# A review of nanobody substitutions against FlgF

An arginine on a strand of the target lay amid the binding site, with hydrophobic side chains, a short loop and a glutamate-rich stretch around it. The target was the flagellar basal-body rod protein FlgF from a Deltaproteobacteria bacterium, and the binder was a nanobody. All structures and outcomes here were predicted by computation, and none was measured.

Target sequence: MKTEFASGIVTAALAIEKKMRIIADNVANINTPGYKKEIAVFSSRPFAQATLLVEMKGELDLRQGPLQSTGNPFDMAIGSEGFFVLQGPEGIRYTRKGSFRLDPEGYLVTADGHYVMGRNGRIMVEGKAFVVDEQGDVLVDGEPVDTLRIVSFPKGASLLREGHGLFRYEGDEGLIEEVEAPMVKQGFLEGSNVEGVEEMVELIETSRLFEAYQKVLQTMDEMADEAIRTIARI

Starting nanobody: EVQLVESGGGLVQPGGSLRLSCAASGFKFKNYAMSWVRQAPGKGLEWIGRIFSGGNTKYNPSLQSLVTISRDNSKNTLYLQMNSLRAEDTATYYCARNSWYSDEFDYWGQGTTVTVSS

In silico complex, binder last:
């Protein structure tokens, strides 16, 4: 049995297993506000003369999910491209999940205590009437307080998922752009962009393909055992 | 290349006023908070204040009545207006760029010297 053929099958099986993890994570987050699904992108390249190496890379699908009215004034969605800017203990993070609250000091925060950033730093809400307009301008009791900082990233930028709806950007901060028309919708949350039925079908199909590769690998292992036993009789 | 170049320093009499400028280049000035810091001869660094990208300011409480920080994003220029200057305001004045999320400074100018005659 040729080692190049076995290596190609092993790498394909590993890529399919990685795809299953991506799909499972997407399905687990079908109800997670602001979730951006990961999609598997397969490629192949020459590994040996007649063998191709299958590689899989996960890419984020940044398409907007459906907007859902909640009636909560501390919920908001970005109607355009872009991300809210958050400040946490590990540095700056980004999110599409506009589910916010006030901390004990009156700062606008996420559930995890990350500060929601405006153009003038952390946003303090001292008052009863909290309003955010479509441009992201924050008013408290009719008085302007700040403007939400909503940013976009250069094409091809890598956003690293960190859980809880958080992304990290490790590129050049100078390439980050302010979104001029963010179309913020107070009282709404953006839902996941996962298409549940389609994602479950994809999981089933991928699982079946993985099982097929496992059976091929098992057969190859059995054939190698037979060859070893035959050689040893001599 | 990030560059910050201060200007406007010089000799001024006690009670006088002075406006310092900081010309910024090599980055998107409008997106960054900017600070002024000073160092009197033989002393440590003293933070004067910060202006956020949105235009709001925060000052060292001991200097708040003396100084006004402003910015002109169309000219990529940071300003420090100082009034009622005293001999103890003699220092080298630096502009600095704040990192996005902290009070840390990631780039500094070379400074401009202000001398208030005694």
């Amino acid at each position: 049995m040729k080692t190049e053929f076995a290596s190609g099958i092993v790498t394909a099986a590993l890529a399919i297993e990685k795809k299953m993890r991506i799909i499972a994570d997407n399905v687990a987050n079908i109800n997670t506000p602001g979730y951006k699904k990961e999609i598997a992108v397969f490629s192949s390249r020459p590994f040996a003369q007649a063998t191709l190496l299958v590689e899989m890379k996960g890419e984020l699908d940044l398409r907007q999910g459906p907007l859902q009215s909640t009636g909560n004034p501390f919920d908001m969605a970005i109607g355009s491209e872009g991300f809210f800017v958050l400040q946490g203990p590990e540095g700056i993070r980004y999110t599409r999940k506009g589910s916010f609250r006030l901390d004990p000091e009156g700062y606008l925060v996420t559930a995890d205590g990350h500060y929601v950033m405006g153009r003038n730093g952390r946003i303090m809400v001292e008052g009863k009437a909290f309003v955010v307009d479509e441009q992201g301008d924050v008013l408290v009791d009719g008085e302007p307080v700040d403007t939400l900082r909503i940013v976009s990233f250069p094409k091809g930028a890598s956003l690293l998922r960190e859980g809880h709806g958080l992304f990290r950007y490790e590129g050049d901060e100078g390439l980050i752009e302010e979104v001029e028309a963010p179309m913020v919708k107070q009282g709404f949350l953006e839902g996941s962009n996962v298409e549940g039925v389609e994602e479950m079908v994809e999981l089933i199909e991928t699982s079946r393909l993985f099982e097929a590769y496992q059976k091929v690998l098992q057969t190859m292992d059995e054939m190698a055992d037979e060859a070893i036993r035959t050689i040893a009789r001599i | 290349e990030v560059q910050l170049v201060e200007s406007g320093g010089g000799l001024v009499q006690p009670g006088g006023s002075l406006r310092l400028s900081c010309a910024a280049s090599g980055f998107k000035f409008k997106n960054y908070a900017m600070s002024w810091v000073r160092q009197a001869p033989g002393k440590g660094l003293e933070w004067i204040g910060r202006i956020f990208s949105g235009g709001n300011t925060k000052y060292n409480p001991s200097l708040q009545s003396l100084v006004t920080i402003s910015r002109d994003n169309s000219k990529n220029t940071l300003y420090l207006q100082m009034n009622s200057l005293r001999a103890e305001d003699t220092a080298t004045y630096y502009c600095a760029r704040n990192s996005w999320y902290s009070d840390e400074f990631d780039y500094w100018g070379q400074g401009t010297t202000v001398t208030v005659s005694s």

That arginine, Arg149, was initially contacted by the binder's Asn31, Ser53 and Trp100, one from each CDR loop. Numbering is sequential along each chain and follows no antibody scheme. Each round made one substitution in the parent sequence, meaning the best design up to that point.

Round 1. Lys28Ser shortened a CDR1 lysine that formed a salt bridge with target Glu177, lay against Gly174 and hydrogen-bonded to its backbone. The substitution was computed to be unfavorable and was dropped. The variant could not be placed reliably, but serine presumably lacked the reach and charge to engage the glutamate.

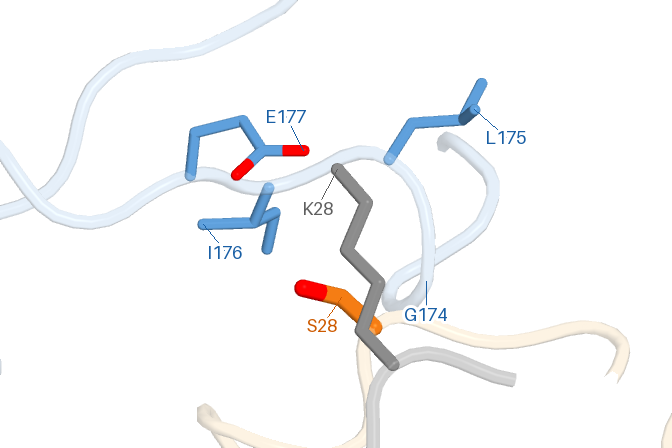
Lys28Ser, with the old side chain gray, the new one orange and target residues Gly174 to Glu177 blue. These views use one predicted model apiece and draw its polar contacts as dashes; the description keeps to bonds found in a majority of the models.

Round 2. In CDR2, Phe52Gly removed a ring that rested on the target's loop residue Asn120. It came out far behind in the prediction, and no dependable binding arrangement emerged. Glycine probably both gave up that packing and loosened CDR2.

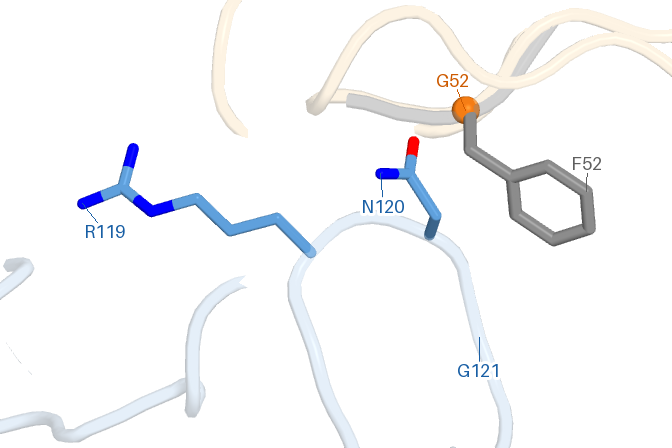
Phe52Gly overlaid on the earlier pose, beside target Arg119, Asn120 and Gly121.

Round 3. Lys28Glu reversed the charge of the CDR1 lysine paired with target Glu177. The predicted loss was large, and the binder's position was uncertain. Repulsion between the two glutamates would explain why this cost more than neutral serine had.

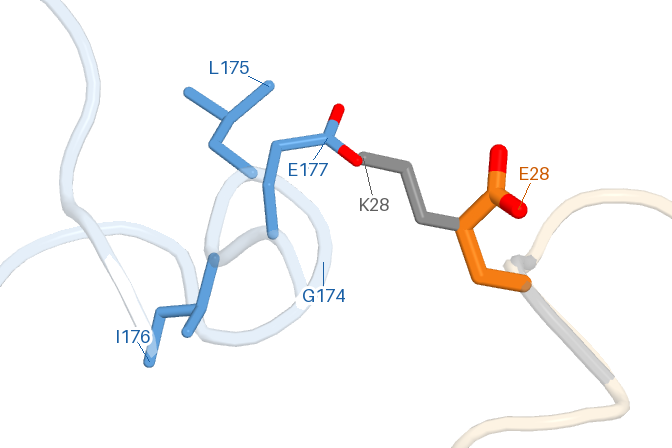
Lys28Glu overlaid on the earlier pose, near target Gly174 and Glu177.

Round 4. Asn56Tyr enlarged a CDR2 residue that touched target Asn120 and bonded to it through the binder's backbone. The variant was inferior by the score. Its geometry was unresolved, so crowding of Asn120 by the ring remained only a plausible cause.

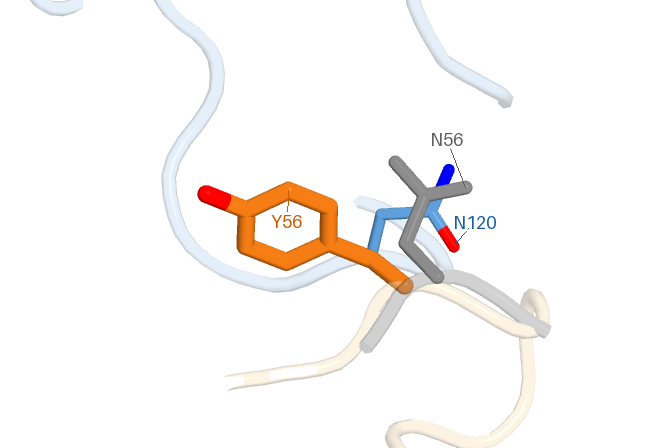
Asn56Tyr beside target Asn120.

Round 5. Tyr101Pro replaced a CDR3 tyrosine that lay on target Gly91 and Ile92 and made a backbone hydrogen bond to Gln87. It came out behind in the prediction, without a trustworthy complex. Proline has neither an aromatic ring nor a backbone NH, and either absence could have mattered.

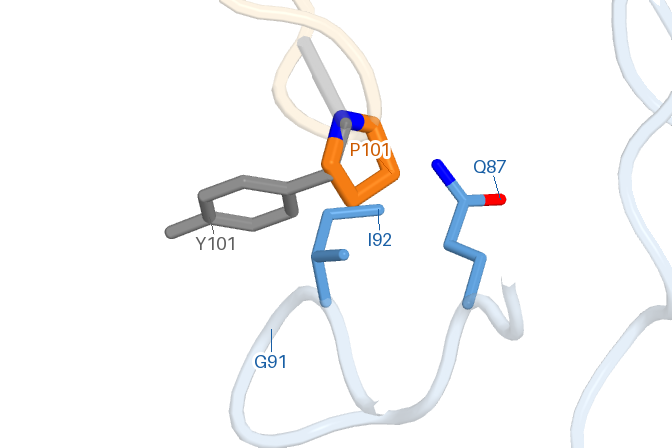
Tyr101Pro superimposed on the earlier pose, with target Gln87, Gly91 and Ile92.

Round 6. Ser53Thr added a methyl group to a CDR2 serine that hydrogen-bonded to target Arg149 and the backbone of Arg119. The result was a predicted loss, leaving the starting design as the parent sequence. No reliable placement was found. Branching may have made it harder to aim the hydroxyl at its partners.

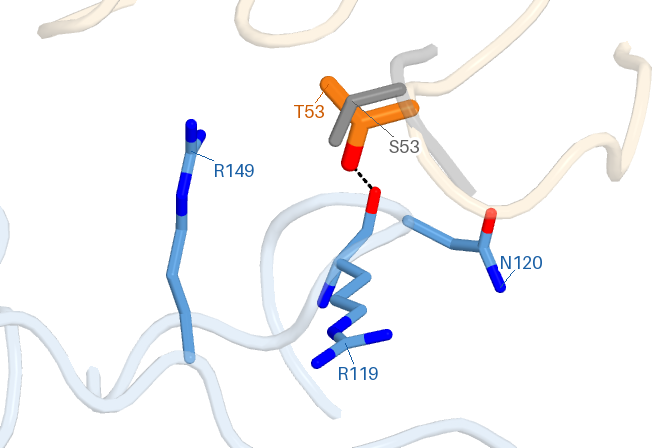
Ser53Thr among target Arg119, Asn120 and Arg149.

Round 7. Ser99Arg put a long, positive side chain at a CDR3 position with no consistent target contact. It was computed to be favorable and entered the parent sequence. Arg99 formed a salt bridge with the target's helical Glu173, while binder Tyr101 gained contact with target Gly121. Matching the acidic stretch with an opposite charge was the likely benefit.

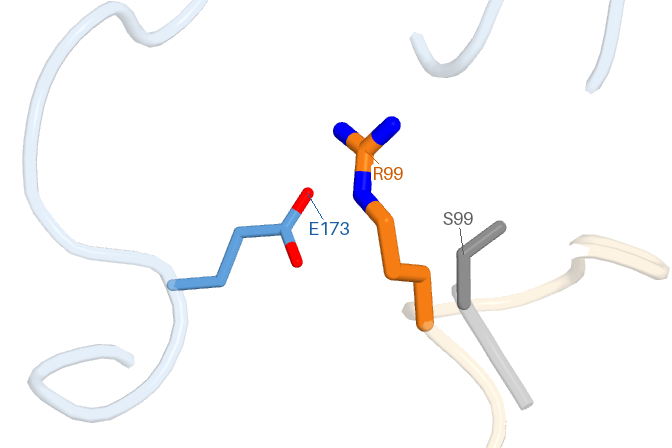
Ser99Arg beside target Glu173.

Round 8. Phe52Asn exchanged the CDR2 ring, by then lying across target Asn120 and Gly121, for a small amide. The variant was inferior by the score. Asn52 kept only the Asn120 contact. Binder Trp100 lost target Arg149, and binder Tyr101 lost Gln87 and Gly121, although the binder's Lys28, Tyr32 and Trp100 picked up other contacts. Together with round 2, this suggested that the ring helped seat the wider interface.

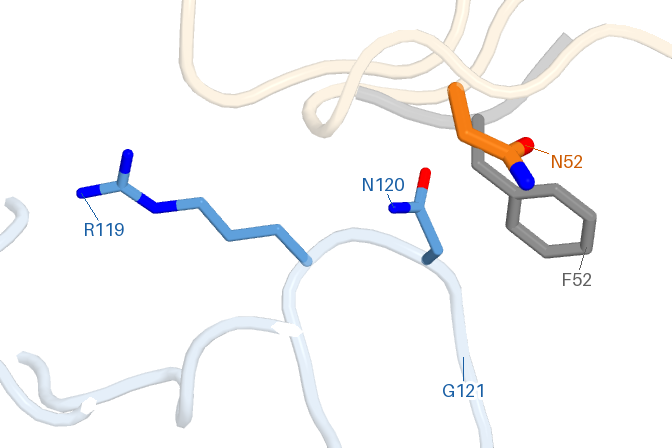
Phe52Asn with target Arg119, Asn120 and Gly121.

Round 9. Gly54Arg gave a side chain to a CDR2 glycine that bonded backbone to backbone with target Arg119. A large predicted loss followed, with no settled binding mode. Such a close approach of two main chains probably left little room for arginine.

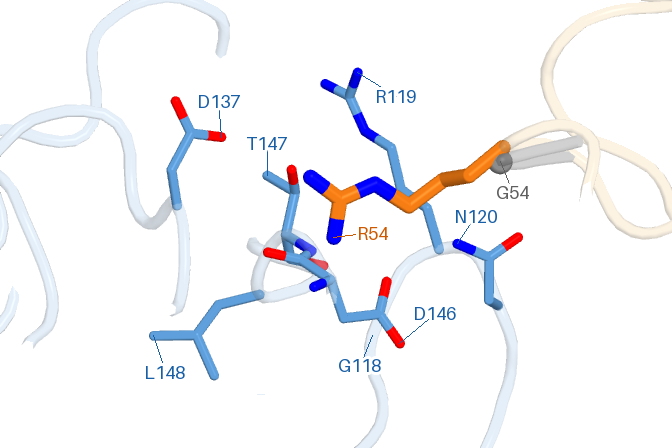
Gly54Arg overlaid on the earlier pose, near target Gly118 to Asn120, Asp137 and Asp146.

Round 10. Tyr32Phe took the hydroxyl off a CDR1 ring that only grazed target Glu173 and Gly174. It came out ahead in the prediction and was kept. Phe32 settled against both residues, perhaps because the ring could sit closer without a hydroxyl to accommodate. Elsewhere, binder Lys28 gained packing on target Glu177, binder Phe52 lost Gly121, and binder Asp106 came near the similarly charged Glu173.

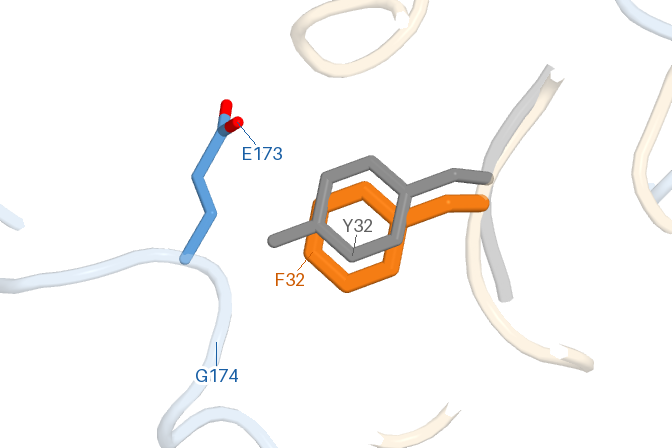
Tyr32Phe next to target Glu173 and Gly174.

Round 11. Arg99Tyr replaced the CDR3 arginine, which now made only marginal contact with target Glu173. It was computed to be strongly unfavorable, and the complex was poorly defined. That marginal contact did not explain so large an effect, though the positive charge may have eased repulsion between binder Asp106 and target Glu173.

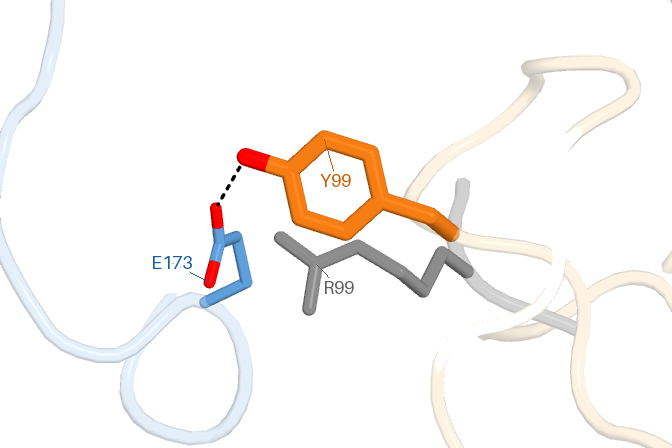
Arg99Tyr near target Glu173.

Round 12. Gly54Arg was repeated in the parent sequence carrying Phe32, where the glycine still shared a main-chain hydrogen bond with target Arg119. Again it fell far behind in the prediction and gave no credible placement. The repeat supported the inference that this position needed glycine's small size or backbone freedom.

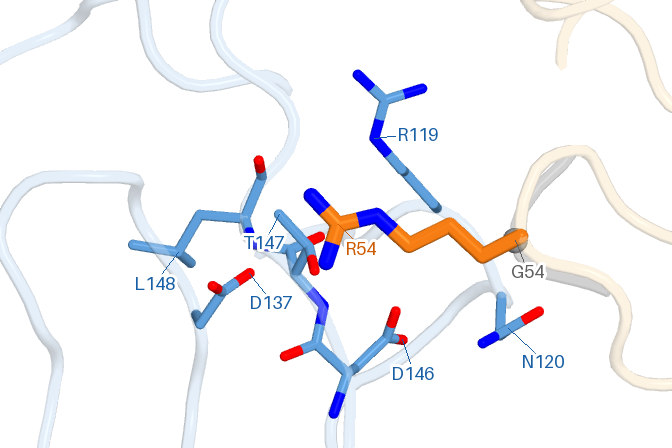
Gly54Arg superimposed on the earlier pose, near target Arg119, Asn120, Asp137 and Asp146.

Round 13. Ser53Val made a CDR2 position hydrophobic. The serine at this stage bonded to the backbone of target Arg119, but no longer to Arg149. The variant was superior by the score and became the parent sequence. Val53 held Arg119 through backbone hydrogen bonds and nestled against both arginines, whose long side chains offer nonpolar surface. Unlike threonine, valine had no hydroxyl to satisfy, which might explain their opposite outcomes, although the parent sequences also differed.

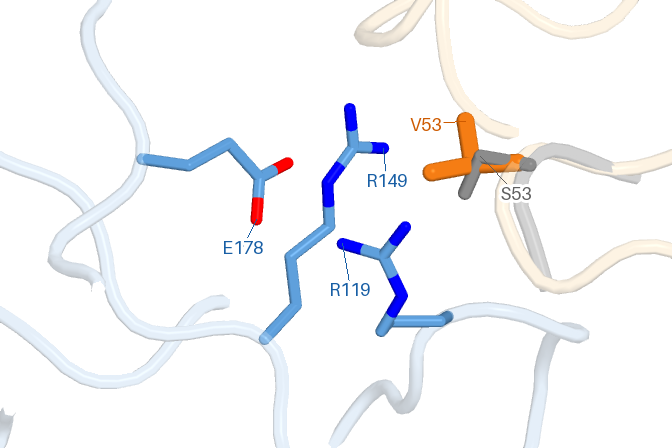
Ser53Val with target Arg119, Arg149 and Glu178.

Round 14. Tyr101Phe removed the hydroxyl from a CDR3 ring now surrounded by target Val85, Ile92, Met117, Gly121 and Arg149. The tyrosine also hydrogen-bonded to Arg149 and the Gly118 backbone, and through its own backbone to Gln87. The substitution brought a predicted loss. Phe101 kept the packing and the Gln87 bond, which pointed to the missing hydroxyl bonds as the cause.

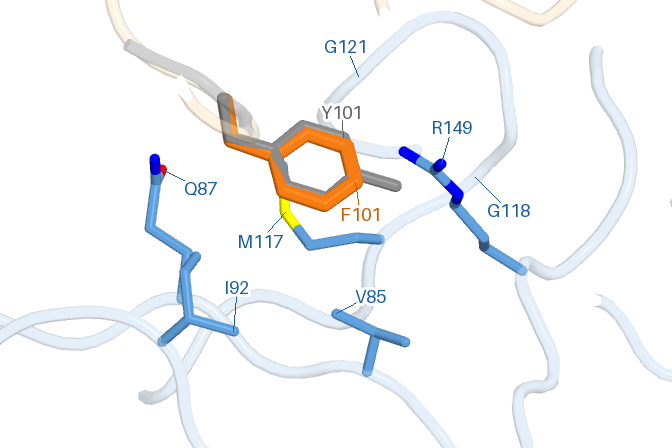
Tyr101Phe amid target Val85, Gln87, Ile92, Met117, Gly118, Gly121 and Arg149.

Round 15. Trp100Leu shrank a CDR3 residue that spanned target Arg149, Val151, Glu173 and Ile176 and made a backbone hydrogen bond to Glu173. This was computed to be unfavorable. Leu100 retained only the Glu173 contacts, apparently being too small to bridge the surface the indole had covered.

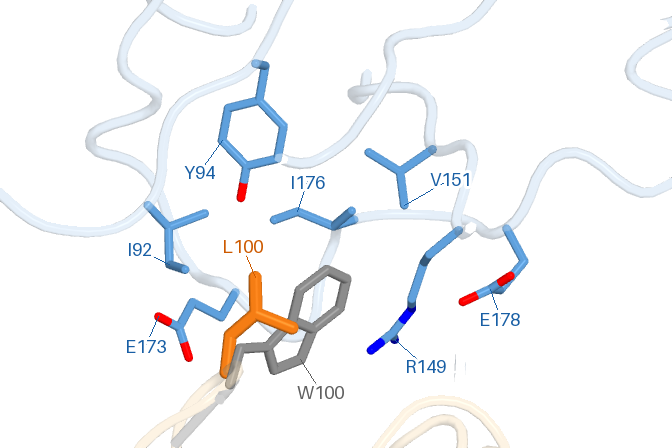
Trp100Leu with target residues including Arg149, Val151, Glu173 and Ile176.

Round 16. Lys30Asn neutralized a CDR1 lysine that formed a salt bridge with target Glu180. It came out behind in the prediction, so lysine stayed. Asn30 merely brushed target Arg119, probably a poor exchange for the charge pair.

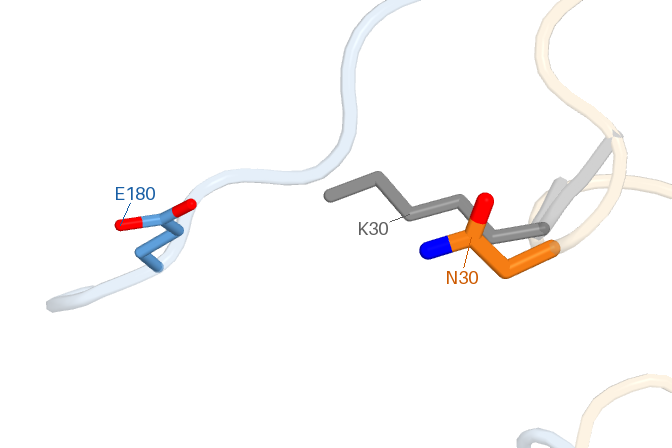
Lys30Asn near target Glu180.

The best design came from round 13 and carried Tyr32Phe, Ser53Val and Ser99Arg. It was far superior to the start by the score, and its interface was predicted with confidence.

Final nanobody: EVQLVESGGGLVQPGGSLRLSCAASGFKFKNFAMSWVRQAPGKGLEWIGRIFVGGNTKYNPSLQSLVTISRDNSKNTLYLQMNSLRAEDTATYYCARNRWYSDEFDYWGQGTTVTVSS

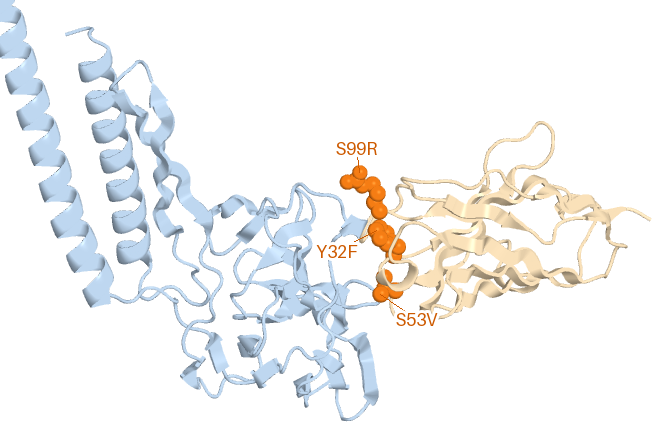
The final complex, with the target pale blue, the binder pale orange and the side chains changed from the start as orange spheres.

The predictions favored a binder with two large aromatic residues in CDR3: tryptophan at 100 to reach across target Arg149, Val151 and Ile176, and tyrosine at 101 to combine hydrophobic packing with hydroxyl bonds. At binder position 32, facing target Glu173 and Gly174, they preferred phenylalanine to tyrosine. They also favored positive side chains at binder positions 28, 30 and 99, near target Glu177, Glu180 and Glu173 respectively, although the last salt bridge did not persist.

Along target Arg119 and Asn120, the modelled interface relied on CDR2 backbone hydrogen bonds, supported by phenylalanine at 52, valine at 53, glycine at 54 and a compact asparagine at 56. The substitutions the predictions most strongly warned against were a negative charge at 28, loss of the side chain at 52, arginine at 54 and tyrosine in place of the arginine at 99.